# Shaping a helical minibinder against a Panagrolaimus BTB protein

A phenylalanine on a target helix sits at the centre of this site, where two binder helices meet it. Hydrophobic neighbours surround it, with charged residues along one edge. The target is a BTB domain-containing protein from Panagrolaimus, possibly a single domain of it.

Target sequence: MDESPVFSGMFESGMKETIENKMIIPDFSFKIVDAVMKLFYNCVVAQTFNLEDLLLLYQFADKYQMTRIMDLLENYFIKKISPSNIVQLEKFSTDFYAKKLHQSCIDFLIKCSEQHTPILGAESLDKDLVFEMFMSTLRSNGNPHA

Starting binder, 71 residues: EKEKEIKKFLKEIKKFFEEHENEDDEDIKRLRKAFEKFLKNASNLSLAQLLYALSLMLALIKIVEKERREQ

Co-folded model of the target and the binder:
């Protein structure tokens, strides 16, 4: 699946959409444009780009209303949720209204509470959310109140 | 390892509550009550559960400290 031969078909479809929208990409680096082209292969892009670059790529796709690319990136971010990046992804999902990613971040935080997996940077989350997460650690043994 | 980190987190949390023992802050009161409930239930928790809960309490303390400094 990493190296799909269907790239030419996806490229032609993207070219028609670009022409009809009269989109201009003058201010974006070759690295970003290359990433857009590779996203149609999923696994290839995931192997070559760090999370920060892909978050910038999502913002680019949002600006130019490239909804197919936004959906591919959002699905990738959901797959990459981890204790080390959950806070960054939760904030991003809120800032850019990525609803599927946001719900997946909340589900992951609940799962972390149930599995007692420490997360990095919890101090950047909403205070009431972190308080609820703390209280849920007391409920994991079926004893919500002492 | 986990026991060493747990002891470090406990020391830091207790220091915070000692430093704010006489304060009438609603956030500090809420955190203290939750931490006391945690301590009463701590013997039933695994080392992983203890570490997770303590890390969250430390995060809460950092949030409260930051908010107080911005005032």
């Amino acid at each position: 699946m990493d190296e799909s031969p269907v790239f030419s078909g996806m490229f032609e479809s993207g070219m028609k959409e670009t022409i009809e929208n009269k989109m201009i990409i003058p201010d974006f680096s070759f690295k970003i444009v290359d990433a857009v082209m590779k996203l149609f292969y999923n696994c290839v892009v995931a192997q070559t780009f760090n999370l920060e670059d892909l978050l910038l790529l999502y913002q680019f796709a949002d600006k130019y209303q490239m909804t197919r690319i936004m959906d591919l990136l959002e699905n990738y971010f959901i797959k990459k949720i981890s204790p080390s990046n959950i806070v960054q992804l939760e904030k991003f999902s809120t800032d850019f209204y990525a609803k599927k990613l946001h719900q997946s971040c909340i589900d992951f935080l609940i799962k972390c509470s149930e599995q007692h997996t420490p997360i990095l940077g919890a101090e950047s989350l909403d205070k009431d959310l972190v308080f609820e997460m703390f209280m849920s650690t007391l409920r994991s043994n079926g004893n919500p109140h002492a | 390892e986990k026991e060493k980190e747990i002891k470090k987190f406990l020391k830091e949390i207790k220091k915070f509550f000692e430093e704010h023992e006489n304060e009438d802050d609603e956030d500090i009161k809420r955190l203290r009550k939750a931490f006391e409930k945690f301590l009463k239930n701590a013997s039933n928790l695994s080392l992983a559960q203890l570490l997770y809960a303590l890390s969250l309490m430390l995060a809460l303390i950092k949030i409260v400290e930051k908010e107080r400094r911005e005032q």

Nothing here has been measured, and all structures and outcomes are computed predictions.

The central residue is target Phe134, contacted by Ala34 and Phe38 of binder helix 2 and by Ala53, Leu56 and Met57 of helix 3. Every swap is in the binder, and each trial is compared with the reference, the best design so far.

## Trial 1: p.Phe38Trp and p.Gln49Asn

Incorporating p.Phe38Trp and p.Gln49Asn is predicted to leave affinity about the same. Tryptophan keeps the old ring's contacts with target Phe134 and Leu138 and adds a hydrogen bond to Thr137. The shorter amide at 49 bonds to target His116 instead of Asn141. The starting design remains the reference.

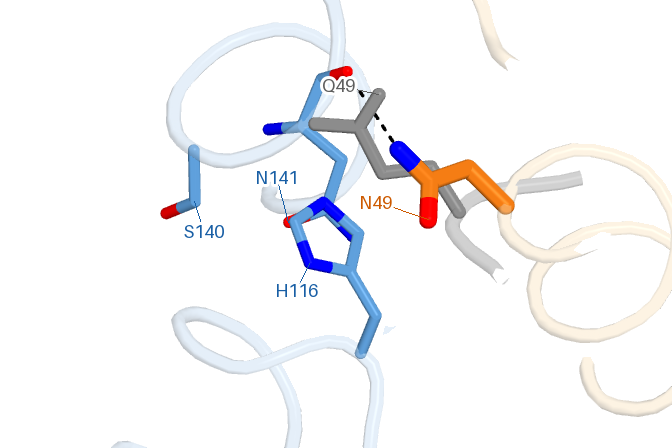
The p.Gln49Asn swap, with the old side chain gray, the new one orange, and target His116, Ser140 and Asn141 blue. In every panel, a dashed line is a polar contact in that particular model; only those that persist from model to model count as bonds in the text.

## Trial 2: p.Ala34Leu and p.Ala59Arg

Two enlargements, p.Ala34Leu and p.Ala59Arg, greatly weaken predicted binding and are dropped. Ala34 lies against target Phe131 and Phe134, and Ala59 against target Ala122 and Glu123. The variant cannot be placed reliably, so explanations are tentative: leucine may crowd the rings, or arginine may fit its partly nonpolar surroundings poorly.

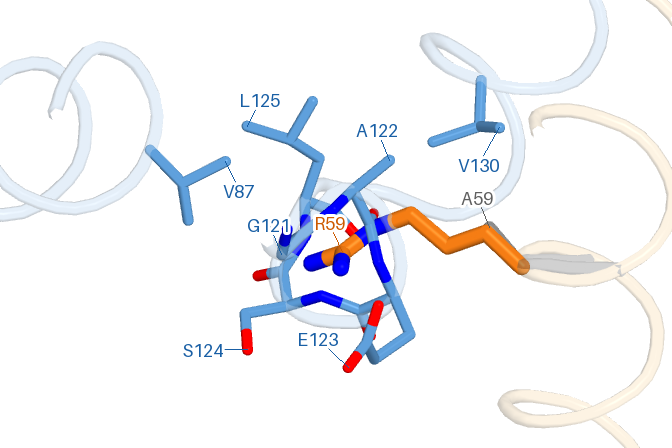
The p.Ala59Arg swap, overlaid on the reference pose near target Ala122, Glu123 and Val130.

## Trial 3: p.Arg30Tyr and p.Phe35Leu

The computed binding call for p.Arg30Tyr with p.Phe35Leu is essentially no change, and the reference stands. On helix 2, Tyr30 gives up arginine's salt bridge to target Asp128 but rests on Lys127 and Phe131, perhaps trading charge pairing for packing. Phe35 only grazes target Phe134, and leucine makes no lasting contact.

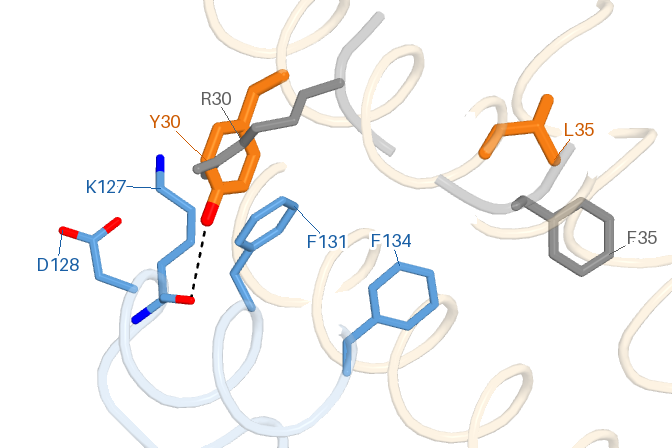
The p.Arg30Tyr and p.Phe35Leu swaps with target Lys127, Asp128, Phe131 and Phe134.

## Trial 4: p.Leu51Phe and p.Lys62Asp

Introducing p.Leu51Phe and p.Lys62Asp into helix 3 is not expected to alter affinity appreciably. Neither residue at 51 engages the target. Lys62 leans on target Glu123, which the shorter aspartate hardly reaches, suggesting that this contact matters little. Neither swap is kept.

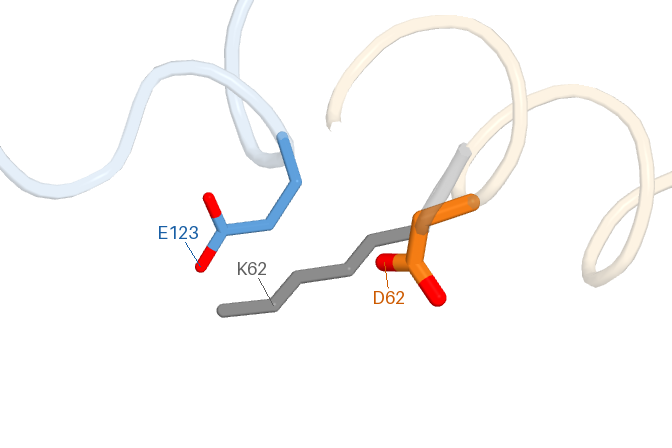
The p.Lys62Asp swap beside target Glu123.

## Trial 5: p.Leu51Met and p.Met57Thr

The helix 3 pair p.Leu51Met and p.Met57Thr leaves modelled binding much as it is. Position 51 stays out of the interface, while threonine retains only a trace of methionine's contact with target Phe134. A long side chain at 57 appears dispensable, and the reference is unchanged.

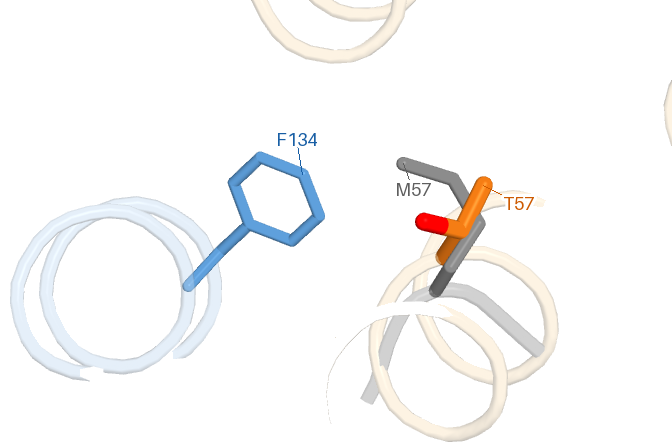
The p.Met57Thr swap beside target Phe134.

## Trial 6: p.Asp27Glu and p.Phe38Arg

The binding prediction for p.Asp27Glu with p.Phe38Arg is about level, so neither is adopted. Glu27 on helix 2 preserves the salt bridge to target Lys127. Arg38 still covers target Phe134 and Leu138 and hydrogen-bonds to the Thr137 backbone, its long aliphatic stem plausibly standing in for the ring.

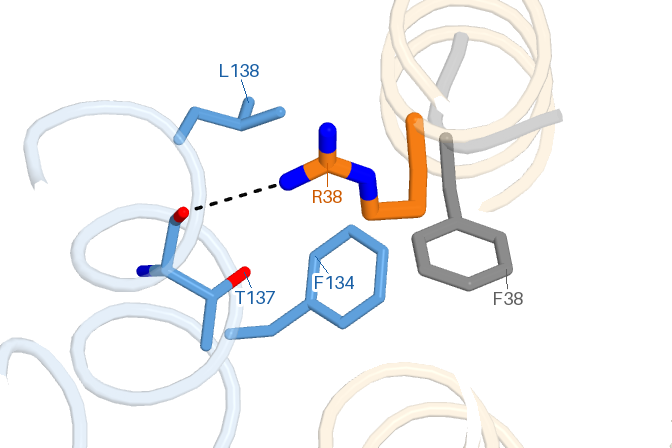
The p.Phe38Arg swap with target Phe134, Thr137 and Leu138.

## Trial 7: p.Leu60Phe and p.Ile63His

Incorporating p.Leu60Phe and p.Ile63His is predicted to boost affinity. On helix 3, Phe60 keeps leucine's contacts with target Lys127 and Phe131 but loses Val130. Ile63 simply rests against target Glu123 and Lys127, whereas histidine holds the Lys127 contact and hydrogen-bonds to the backbones of Glu123 and Leu125. Aromatic packing, the new bonds or both could explain the gain. The pair enters the reference.

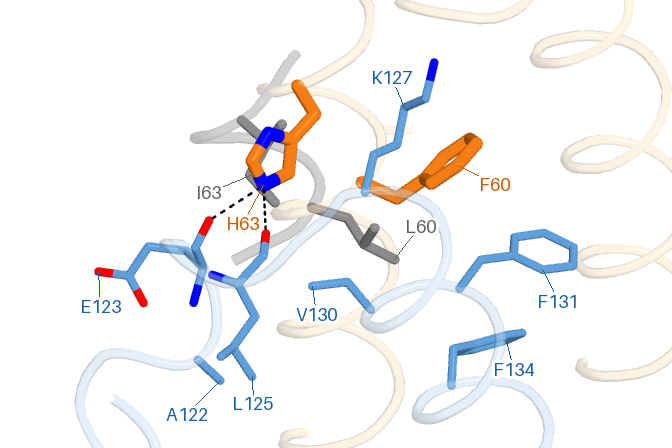
The p.Leu60Phe and p.Ile63His swaps with target Glu123, Leu125, Lys127 and Phe131.

## Trial 8: p.Asp27Arg and p.Phe38Ala

A charge reversal and a truncation, p.Asp27Arg and p.Phe38Ala, sharply weaken predicted binding, and no dependable complex emerges. Arginine would put a positive charge where aspartate pairs with target Lys127, and alanine would probably uncover target Phe134 and Leu138. Either could be responsible, and both are discarded.

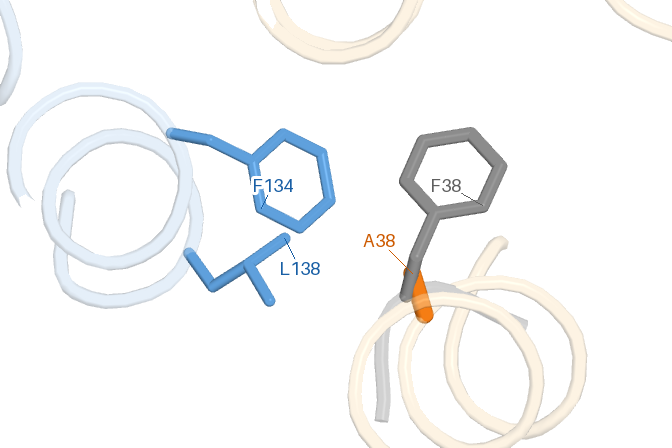
The p.Phe38Ala swap, overlaid on the reference pose near target Phe134 and Leu138.

## Trial 9: p.Ala53Ser and p.Leu56Val

The computed call for p.Ala53Ser with p.Leu56Val is a large loss of binding. Serine replaces alanine's packing against target Phe134 and Thr137 with hydrogen bonds to Thr137 and Asn141. Valine, like leucine, touches target Met133 and Phe134, though its shorter, beta-branched shape may fill the space less well. Binder His63 also loses its bond to the target Glu123 backbone. The reference stands.

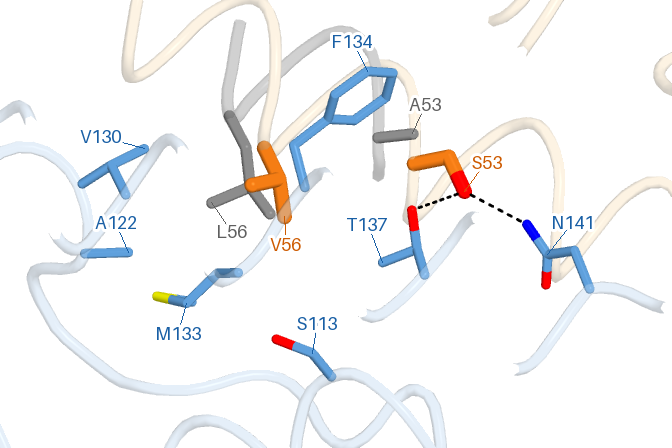
The p.Ala53Ser and p.Leu56Val swaps with target Met133, Phe134, Thr137 and Asn141.

## Trial 10: p.Gln49Phe and p.Leu56Ile

Introducing p.Gln49Phe and p.Leu56Ile is expected to reduce affinity severely, so neither is kept. The variant's placement is too uncertain to show new contacts. A ring may not fit where glutamine meets target His116, or isoleucine's branch near the backbone may sit badly against target Met133 and Phe134.

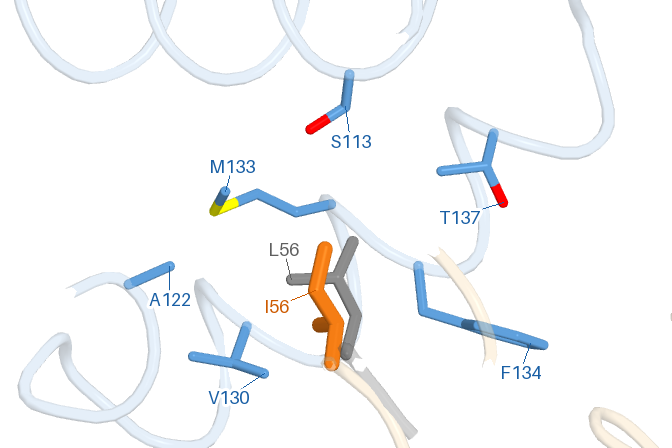
The p.Leu56Ile swap, overlaid on the reference pose near target Val130, Met133 and Phe134.

## Trial 11: p.Ser55Gln and p.Ala59Ile

Two helix 3 swaps, p.Ser55Gln and p.Ala59Ile, strengthen modelled binding and are carried forward. In the reference Ala59 touches only target Glu123, while isoleucine also reaches Ala122 and Val130, apparently filling a nonpolar gap. Binder Tyr52 gains contacts with target Ser113 and Thr117, including a hydrogen bond to the latter's backbone. Position 55 has no stable target contact either way, although an indirect contribution remains possible.

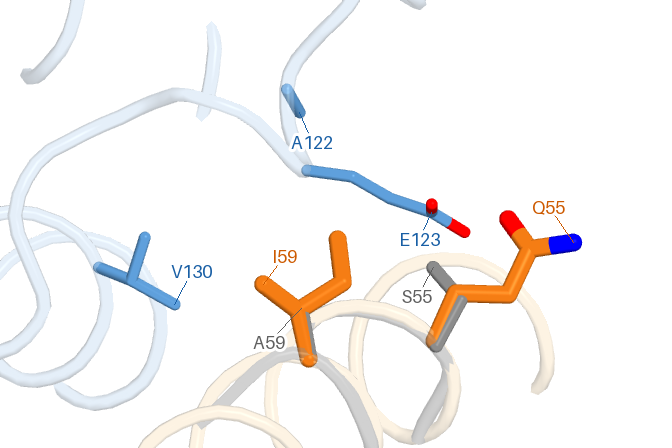
The p.Ser55Gln and p.Ala59Ile swaps with target Ala122, Glu123 and Val130.

## Trial 12: p.Glu1Ser and p.Leu45Met

The binding prediction for p.Glu1Ser with p.Leu45Met is a gain. From the loop before helix 3, flexible Met45 reaches target Leu138, which leucine does not steadily touch in the reference. This may extend the hydrophobic interface. Residue 1 engages the target in neither form, but the swaps are not tested apart, and both join the reference.

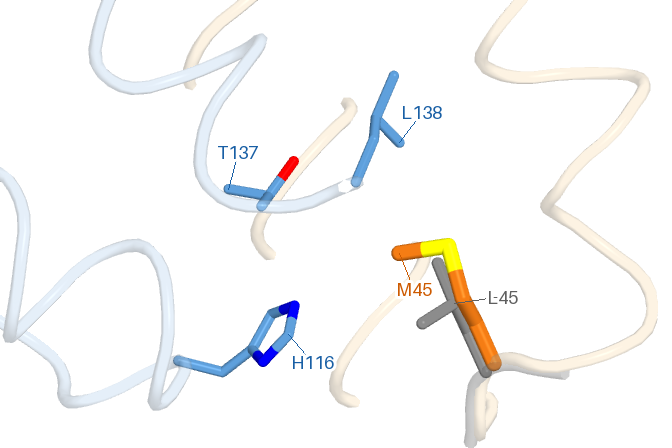
The p.Leu45Met swap with target His116, Thr137 and Leu138.

## Trial 13: p.Leu10Gln and p.Ala53Ser

Incorporating p.Leu10Gln and p.Ala53Ser is predicted to make little difference to affinity. Position 10, on helix 1, lies outside the interface. Here Ser53 keeps alanine's contact with target Phe134 while hydrogen-bonding to Thr137, so a small hydroxyl seems to fit. The reference is retained.

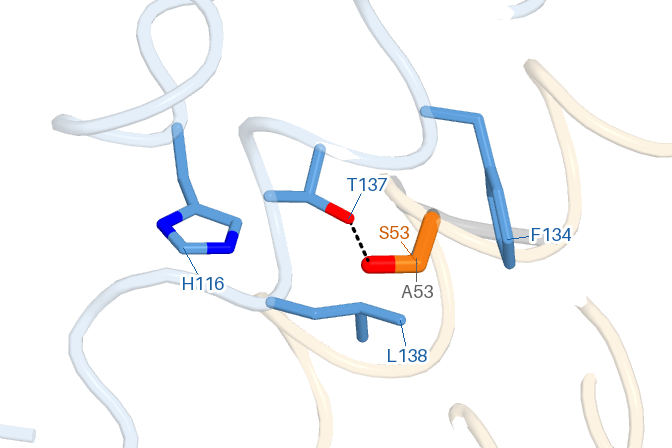
The p.Ala53Ser swap with target Phe134 and Thr137.

## Trial 14: p.Phe60Trp and p.Glu67Tyr

The aromatic swaps p.Phe60Trp and p.Glu67Tyr greatly weaken computed binding and are dropped. Tryptophan keeps target Phe131 but loses Lys127. Further along helix 3, tyrosine forfeits glutamate's salt bridge and only brushes that lysine, and binder Asp27 stops packing against it too. A loosened hold on target Lys127 is a likely cause, though the swaps' shares are unknown.

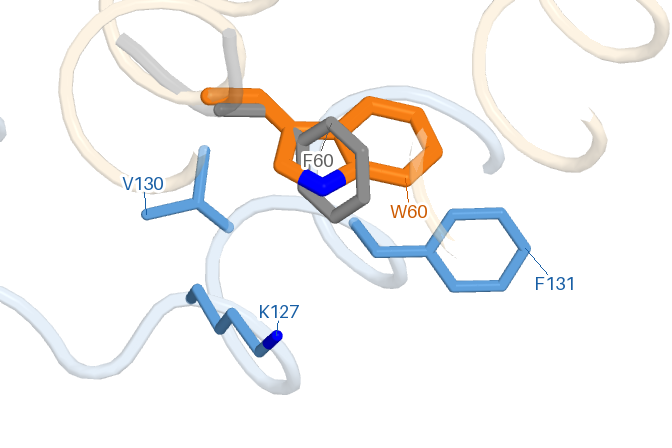
The p.Phe60Trp swap with target Lys127, Val130 and Phe131.

## Trial 15: p.Gln49Glu and p.Ala53Ser

The modelled binding call for p.Gln49Glu with p.Ala53Ser is little change, and the reference stays. Glutamate, shaped much like glutamine, still rests on target His116, and serine again meets target Phe134 and Thr137. This repeated tolerance of serine casts suspicion on Val56 in trial 9, although the reference has since changed.

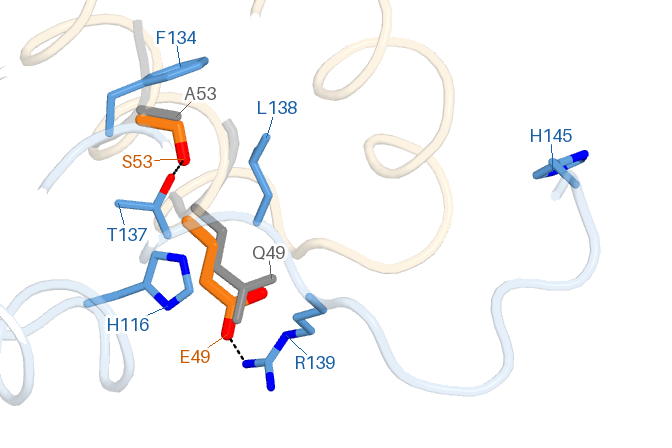
The p.Gln49Glu and p.Ala53Ser swaps with target His116, Phe134 and Thr137.

## Trial 16: p.Asp27Arg and p.Leu56Met

Introducing p.Asp27Arg and p.Leu56Met is expected to reduce affinity sharply. Arg27 touches target Lys127 but cannot form aspartate's salt bridge. Met56 keeps leucine's contacts with target Val130, Met133 and Phe134, while binder Tyr52 loses target Thr137. Charge reversal, altered packing or both may be at fault, and neither swap is kept.

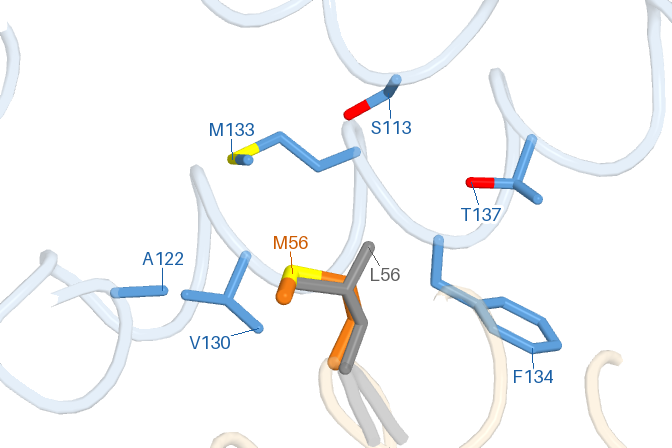
The p.Leu56Met swap with target Val130, Met133 and Phe134.

## The resulting design and the target's preferences

The best design comes from trial 12 and is predicted to bind far better than the start, with a confidently modelled interface. It carries p.Glu1Ser, p.Leu45Met, p.Ser55Gln, p.Ala59Ile, p.Leu60Phe and p.Ile63His.

Final sequence: SKEKEIKKFLKEIKKFFEEHENEDDEDIKRLRKAFEKFLKNASNMSLAQLLYALQLMLIFIKHVEKERREQ

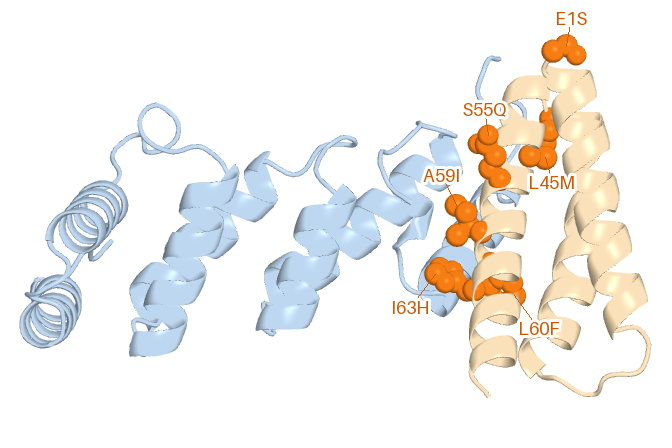
The final complex, with the target pale blue, the binder pale orange, and side chains that differ from the start as orange spheres.

Because all swaps come in pairs, preferences at single positions are inferences. Around target Phe134, the predictions favor small binder residues at 34 and 53, leucine at 56, and a large side chain at 38. They favor extending this patch with Ile59 toward target Val130 and Met45 toward target Leu138, while Tyr52, never varied, covers the target loop at His116 and Thr117. Around target Lys127, they favor acids at binder positions 27 and 67, phenylalanine at 60, and a backbone-bonding histidine at 63.

Binder positions 30, 35, 51, 57 and 62 tolerate the swaps tried. The changes to avoid are those seen only in large predicted losses: arginine at 27 or 59, leucine at 34, alanine at 38, phenylalanine at 49, tryptophan at 60, tyrosine at 67, and valine, isoleucine or methionine in place of Leu56.